The target was a DUF1573 domain-containing protein from Carboxylicivirga, possibly a single domain of it: MRIILVSLLLLAGLTQCTQKRARSVNSSTEGKGKLEFTELSFNFGELSQGDVVGHRFQVINRGTGAAVIQKADKGCGCTDVIFPKKPINPQDTAYVEIIFDSNGWFGRQVKQVVIVANDSIKRHELLVWANIK

The starting design was a 67-residue minibinder: DEYDFFFKLGDYAYKSQDRYSFAMILRYLKSKLSESLDGGISDEERRFYLRLYIRFRRLYLARFQRQ

Predicted complex (target, then binder):
């Protein structure tokens, strides 16, 4: 009985190798996530030097599988992105927060953030802008 | 208190040019902000961690010139 359980664990390890080959079978796997943001841009309006502002972008997984946000690509040090580390289950709502630090910036600023996830869309572009006086 | 602890730790890391300790402080604070997205901490706690995070992130960028 115990020896059989150990053998099954070893076989499970070997099956992981075959999953790599199955992955190449072109979307035969089920349950891909599909993250849909309810808005793609946000205007912080007029800011004063040194203001720190944030906006939570709502995202909904409209797919049939879980989705994981893997990283956020931001073009400058003035923006940062806070996102959930856990998987977003089908039909669940989550939030991605973009924080803008206006320190050292002035005038009209438009900043892009790209959210990278393992969903069917993969790359999600968000925009924030502000006018800093 | 917790505020005073982080302030002293961050100040030490900044003065000693300890990039590793600074990065660990920033990683911890950012993880707390991620918890706030799921309602895991109060708004008061979130404002506390956010204030610290912004302060230390500004110091880190100024000292080590990331990006």
């Amino acid at each position: 009985m115990r020896i059989i359980l150990v053998s099954l664990l070893l076989l499970a390890g070997l099956t992981q190798c075959t999953q790599k080959r199955a992955r190449s079978v072109n979307s035969s796997t089920e349950g891909k996530g599909k993250l849909e943001f309810t808005e793609l841009s946000f205007n912080f309006g007029e800011l004063s030097q040194g203001d720190v502002v944030g906006h939570r972008f709502q995202v909904i997984n409209r797919g049939t599988g879980a989705a994981v946000i893997q990283k956020a690509d931001k073009g400058c040090g003035c923006t940062d992105v806070i996102f959930p580390k856990k998987p977003i289950n089908p039909q669940d709502t989550a939030y991605v927060e973009i924080i803008f630090d206006s320190n050292g910036w002035f005038g009209r600023q438009v900043k892009q953030v790209v959210i990278v996830a393992n969903d069917s869309i993969k790359r999600h572009e968000l925009l924030v802008w502000a006018n800093i006086k | 208190d917790e505020y005073d602890f982080f302030f002293k730790l961050g100040d030490y890391a900044y003065k000693s040019q300890d990039r590793y300790s600074f990065a660990m402080i920033l990683r911890y604070l950012k993880s707390k902000l991620s918890e706030s997205l799921d309602g895991g901490i109060s708004d008061e706690e979130r404002r506390f961690y956010l204030r610290l995070y912004i302060r230390f992130r500004r110091l880190y960028l100024a000292r080590f010139q990331r990006q």

The site lay mostly on target strands, where the hydrophobic V52, I82, Y95 and I99 sat among the acidic D80, E97 and D101 and the basic R56 and K74. Target loops added G77, F83, P84, K85 and N103. The binder faced this surface with helix 2, helix 3 and the loop between them. All structures here were computed, so read every effect on binding as a prediction, not a measurement.

The first candidate carried I54M. With this edit, recognition of the target was expected to deteriorate relative to the incumbent, the best design so far. Binder I54, in helix 3, had rested against target V52, whereas the methionine version could not be placed reliably. Both side chains are hydrophobic, and the contacts did not explain the loss. The starting design stayed.

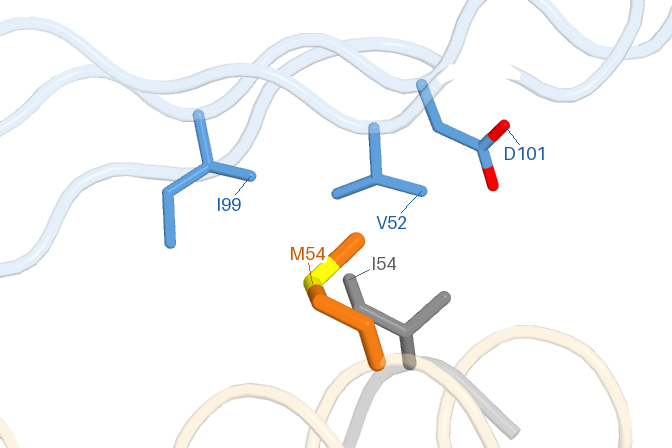
I54M beside target V52, I99 and D101, with the old side chain in gray, the new one in orange and target residues in blue. Throughout, dashed lines are the polar contacts of just the one model drawn; the text follows the consensus of the predictions, so the two can differ.

Versus the incumbent, S31L/L33F/D38H/R57S was predicted to be a far weaker binder. Binder S31 had no regular partner, but L33 had touched target I82, and D38 had paired with target K86. Binder R57 had formed a salt bridge to target D80 and hydrogen bonds to the target backbone at G77 and T79. Serine has neither the reach nor the charge for that job, a plausible reason why no dependable complex emerged, though the other edits may have contributed.

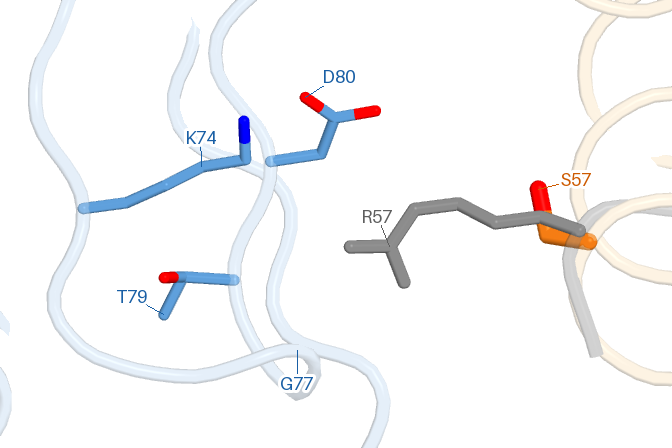
R57S, laid onto the earlier design's pose, with target K74, G77, T79 and D80.

Per the model, Y53H/I54S/R57E/R58K lowered affinity sharply and left the binding mode uncertain. All these edits fell in helix 3, where Y53 and R57 had engaged target D80, I54 had met target V52, and R58 had paired with target D101. Glutamate at position 57 would have set one acid against another, while serine at 54 offered little hydrophobic surface. Either could have hurt.

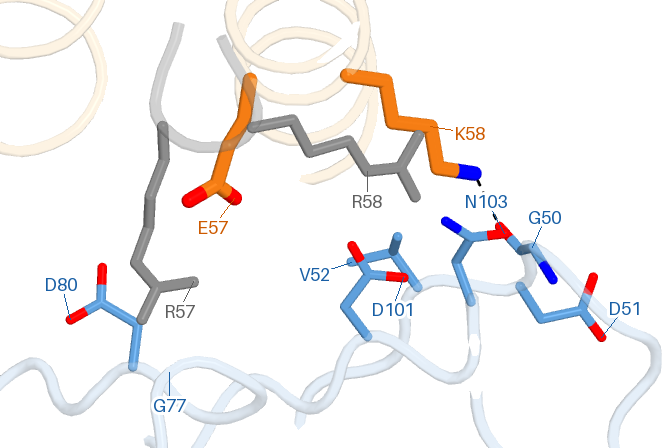
R57E/R58K with target G50, D51, V52, G77, D80, D101 and N103.

Our model estimated that G10E/S36T/L50R/Y53L boosted binding, and this candidate became the incumbent. In helix 3, L50 had only grazed target I99, but R50 lay against target G54 and I99 and formed a salt bridge with target E97. Arginine seemed to suit this spot because its long stem can pack while its tip reaches an acid. Binder L53 stayed against target D80 without the tyrosine's hydrogen bond, E10 in helix 1 made no lasting contact, and T36 brushed target R56 as serine had.

The binder's loop changed its contacts too. L37 gained a backbone hydrogen bond to target R56 and packing against target E97, while binder D38 traded its salt bridge with target K86 for contact with target Y95. L50R offered the most visible explanation for the gain, but it was not tested alone.

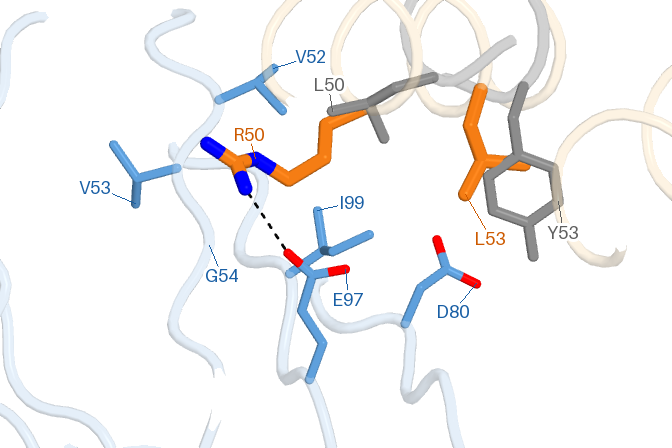
L50R/Y53L with target V52, V53, G54, D80, E97 and I99.

The status of L37D/R46H/R50D/R58V was a steep fall in predicted affinity, with no trustworthy placement. Binder L37 had nestled among target R56, I82, F83, P84, Y95 and E97, an awkward place to bury an aspartate. The edits also removed the arginines that had paired with target E97 (binder R46 and R50) and target D101 (binder R58). Packing and charge matching probably suffered together.

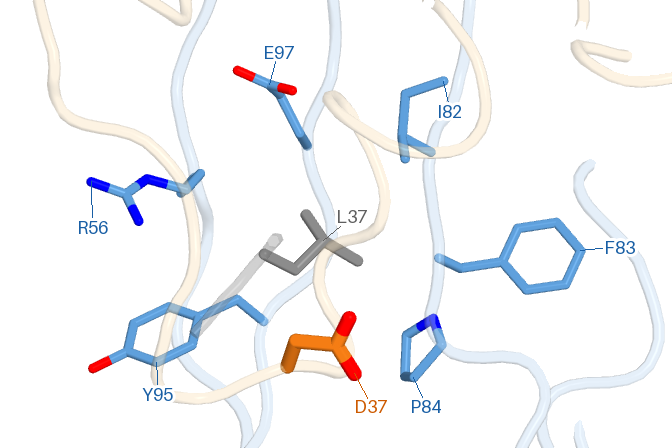
L37D, laid onto the earlier design's pose, with target R56, I82, F83, P84, Y95 and E97.

With L33F/R50W/L53F/R58Q, recognition of the target was expected to deteriorate badly, and the model did not settle on a complex. Bulky rings replaced binder side chains that had fitted against target I82, I99 and D80, and neither tryptophan nor glutamine could keep the salt bridges to target E97 and D101. Crowding and lost charge were both possible causes.

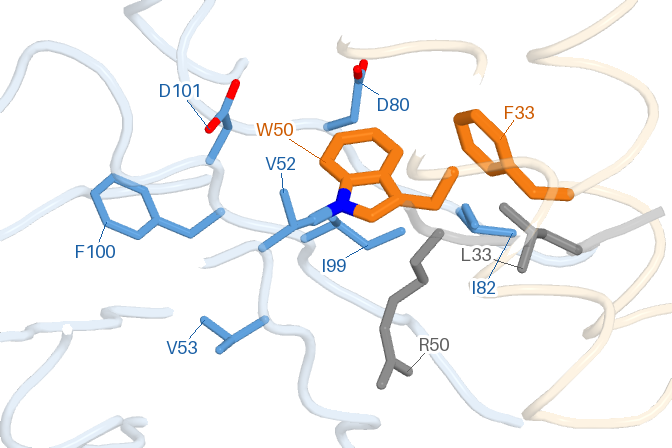
R50W/L33F with target V52, V53, D80, I82, I99, F100 and D101.

I54M was then tried on the current background. Versus the incumbent, it was predicted to be the stronger binder, and it was carried forward. Isoleucine had by now been touching target V52, I99 and D101; methionine kept these and extended to target T79 and D80. Its longer, unbranched chain may have followed the surface more closely. Since the same edit had hurt the starting design, its benefit apparently depended on the edits adopted in between, perhaps those at neighboring binder positions 50 and 53.

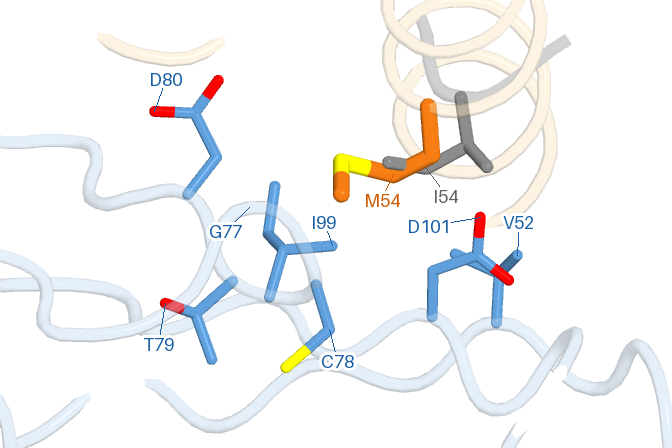
I54M with target V52, G77, C78, T79, D80, I99 and D101.

Per the model, L33M/S34N/R51Y/R58L greatly lowered affinity. In the incumbent, L33 had leaned on target I82, S34 had hydrogen-bonded to the backbone of target F83, and R51 had touched target V52. The clearest chemical loss was at binder position 58, where leucine could not pair with target D101. With no reliable structure for the candidate, that remained an inference.

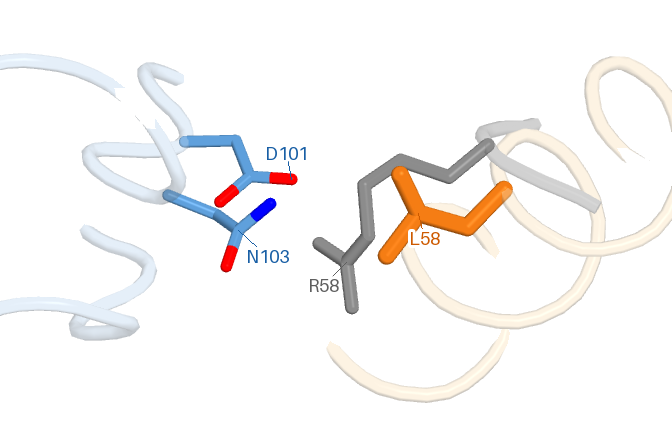
R58L, laid onto the earlier design's pose, with target D101 and N103.

Our model estimated that S34M/M54R/R57Q diminished binding severely, and it found no convincing arrangement. The edits removed the binder's hydroxyl near target F83, put a charge where methionine had covered target V52 and I99, and neutralized a salt-bridge partner of target D80. Adding arginine near the target's acids was evidently not enough to compensate.

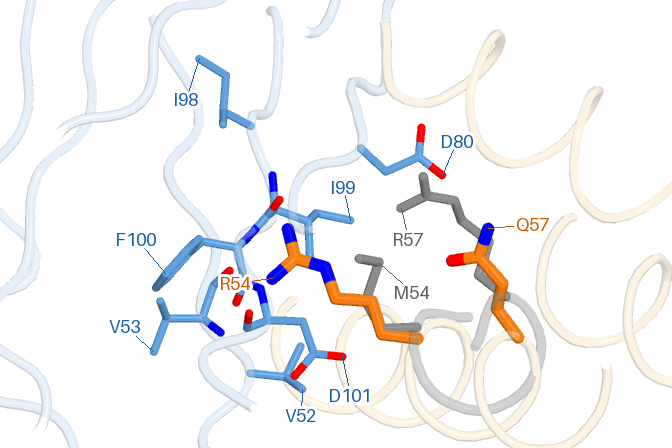
M54R/R57Q, laid onto the earlier design's pose, with target V52, V53, D80, I98, I99, F100 and D101.

For K30V/R46Y/R57E, predicted affinity was greatly diminished versus the incumbent, and the pose was unresolved. Binder K30 and R57 had converged on target D80 from helices 2 and 3, while binder R46 had paired with target E97. The candidate gave up these positive charges and added a negative one facing D80, probably turning attraction into repulsion.

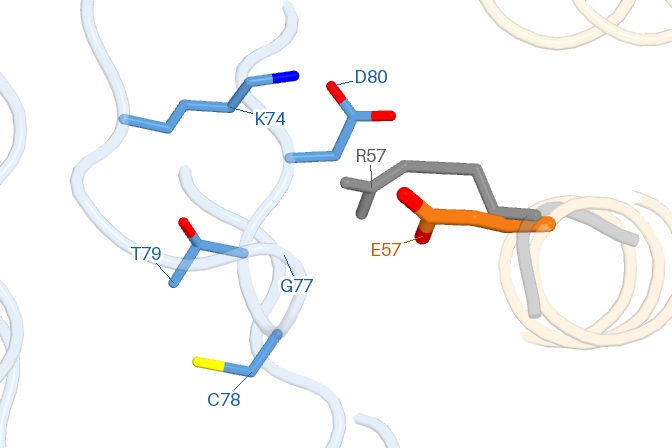
R57E, laid onto the earlier design's pose, with target K74, G77, C78, T79 and D80.

With L37Y alone, recognition was predicted to deteriorate drastically. Leucine had filled the target patch around I82, F83 and Y95, whereas tyrosine merely skimmed target R56. Its neighbors let go as well: binder S34 lost its hydrogen bond to target F83, and binder D38 came away from target Y95. The larger, hydroxyl-bearing ring apparently did not fit, suggesting that L37 anchored this stretch of the binder.

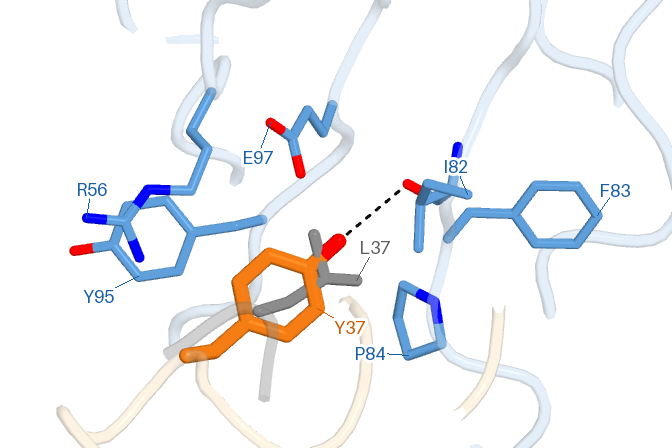
L37Y with target R56, I82, F83, P84, Y95 and E97.

Versus the incumbent, Y20K/R51K/R57K was computed to be the stronger binder, and it took over. Binder position 20, in helix 2, had no steady partner before or after, and K51 still touched target V52. Binder K57 packed less against target D80 but kept that salt bridge and the hydrogen bonds to the target backbone at G77 and T79. Lysine thus preserved the main chemistry of arginine. The contacts did not account for the gain, and no single edit could be credited.

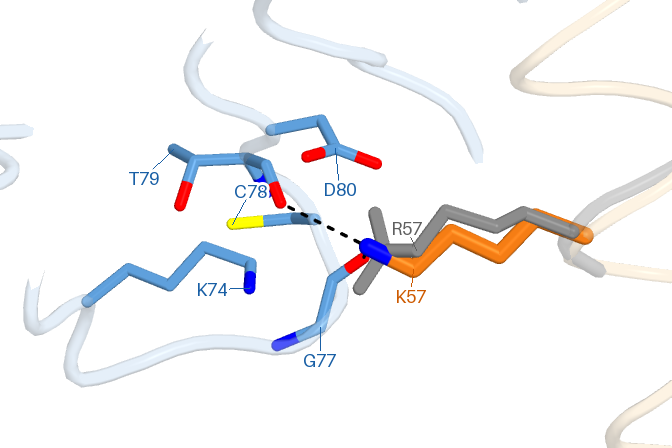
R57K with target K74, G77, C78, T79 and D80.

Per the model, S34E left affinity about the same, so the incumbent stayed. Glutamate gave up serine's hydrogen bond to the backbone of target F83, but it lay against target I82 and K85 and formed a salt bridge with that lysine. The exchange appeared roughly even.

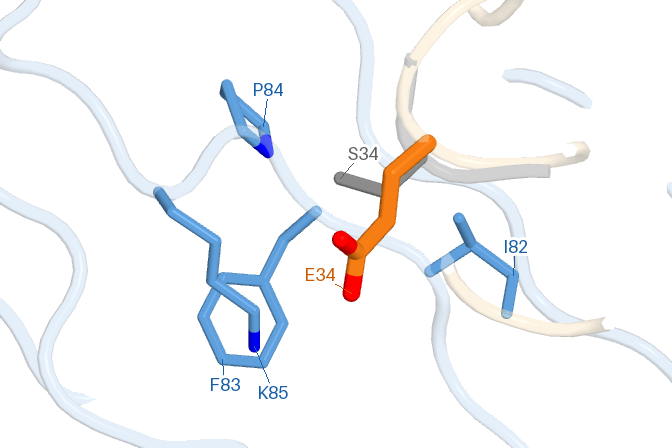
S34E with target I82, F83, P84 and K85.

Our model estimated that Q65G did not appreciably change binding, and it was not kept. This position lay in a loop near the binder's C-terminus, where neither residue made sustained contact with the target.

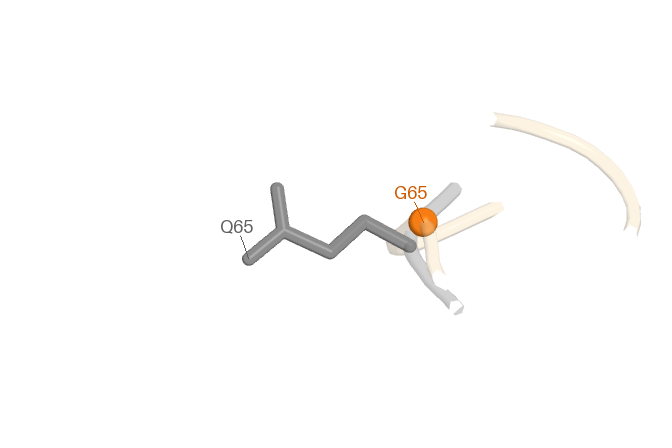
Q65G, with the old binder laid onto the new pose and no target residue near enough to draw.

The status of M54L was diminished predicted affinity versus the incumbent. Leucine still met target V52, I99 and D101 but no longer reached target T79 and D80, and binder L53 also lost touch with D80. This resembled the footprint of isoleucine just before methionine was adopted, suggesting that on this background reach mattered as well as hydrophobicity.

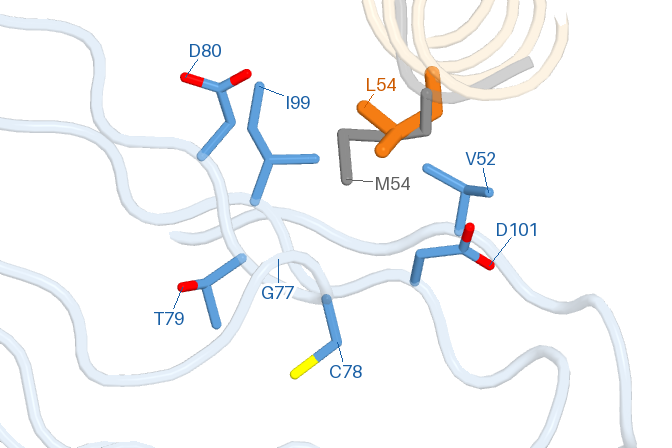
M54L with target V52, G77, C78, T79, D80, I99 and D101.

With L33Q/L37K/K51H/R58H, recognition was expected to deteriorate greatly, and no credible complex was obtained. Polar and charged side chains replaced the binder leucines that had covered target I82. Histidine, shorter and mostly neutral, was also a doubtful substitute against target V52 and D101. Any of these edits could have contributed.

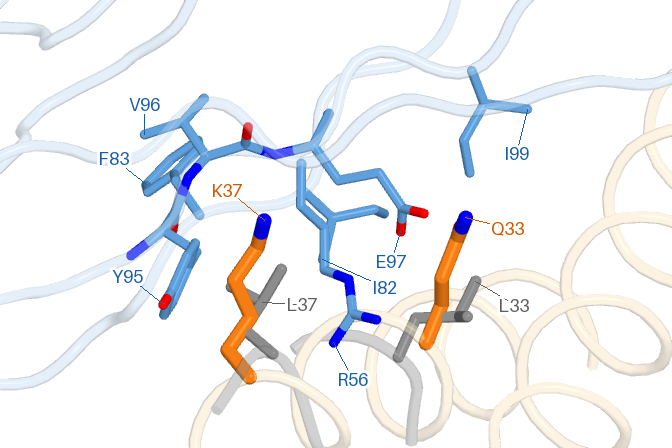
L37K/L33Q, laid onto the earlier design's pose, with target R56, I82, F83, Y95, V96, E97 and I99.

Versus the incumbent, L37F/R46W/M54Q was predicted to bind far more weakly, and its position on the target was unclear. The edits enlarged the loop anchor, removed a salt bridge to target E97 and put a polar amide against target V52 and I99. With both ends of the interface disturbed, the cause could not be narrowed down.

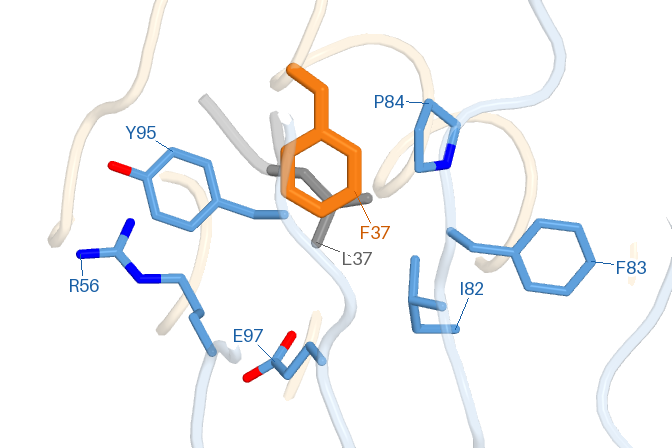
L37F with target R56, I82, F83, P84, Y95 and E97.

Per the model, S34K/T36A/L37F lowered affinity by a wide margin. Binder F37 stayed on the leucine's patch but lost target P84 and the backbone hydrogen bond to target R56. Binder K34 touched target I82 instead of bonding to target F83, A36 had no steady contact, and R46 lost its salt bridge to target E97. The ring may have propped the loop out of place, although its effect was not isolated.

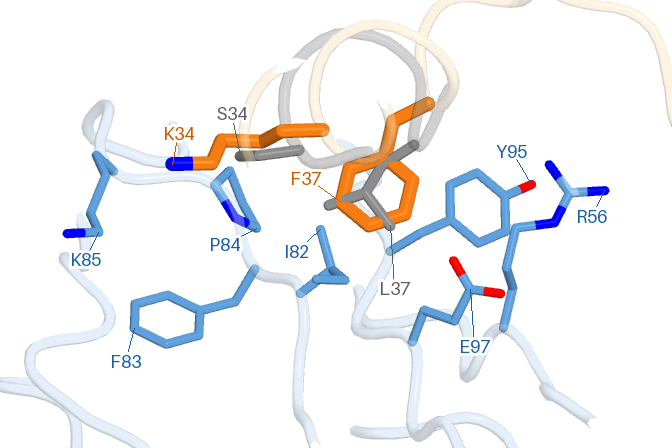
L37F/S34K with target R56, I82, F83, P84, K85, Y95 and E97.

The best design overall carried G10E/Y20K/S36T/L50R/R51K/Y53L/I54M/R57K. It had a confidently modeled interface and was predicted to bind far better than the start. Its sequence was: DEYDFFFKLEDYAYKSQDRKSFAMILRYLKSKLSETLDGGISDEERRFYRKLLMRFKRLYLARFQRQ

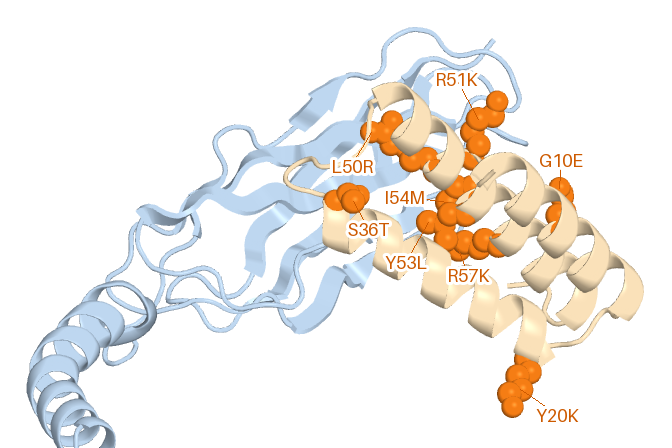
The whole final complex, with the target in pale blue, the binder in pale orange and side chains that differ from the start as orange spheres.

The predictions favored a binder with well-fitted aliphatic side chains surrounded by positive charges. In the binder's loop, position 37 called for leucine on the target patch around I82, F83 and Y95, supported by binder L33. In helix 3, position 54 did best as methionine spanning target V52, I99 and D80, though only on a background that included R50 and L53. Long basic side chains met the target's acids: binder K30 and K57 at D80, R46 and R50 at E97, and R58 at D101. Binder position 57 accepted lysine or arginine, and position 34 serine or glutamate.

The predictions disfavored tyrosine at binder position 37 and leucine in place of M54, each shown by a single edit. On the less direct evidence of combined edits, they also disfavored phenylalanine or a charged residue at 37, polar residues at 54, and neutralizing or reversing the charges that faced target D80, E97 and D101.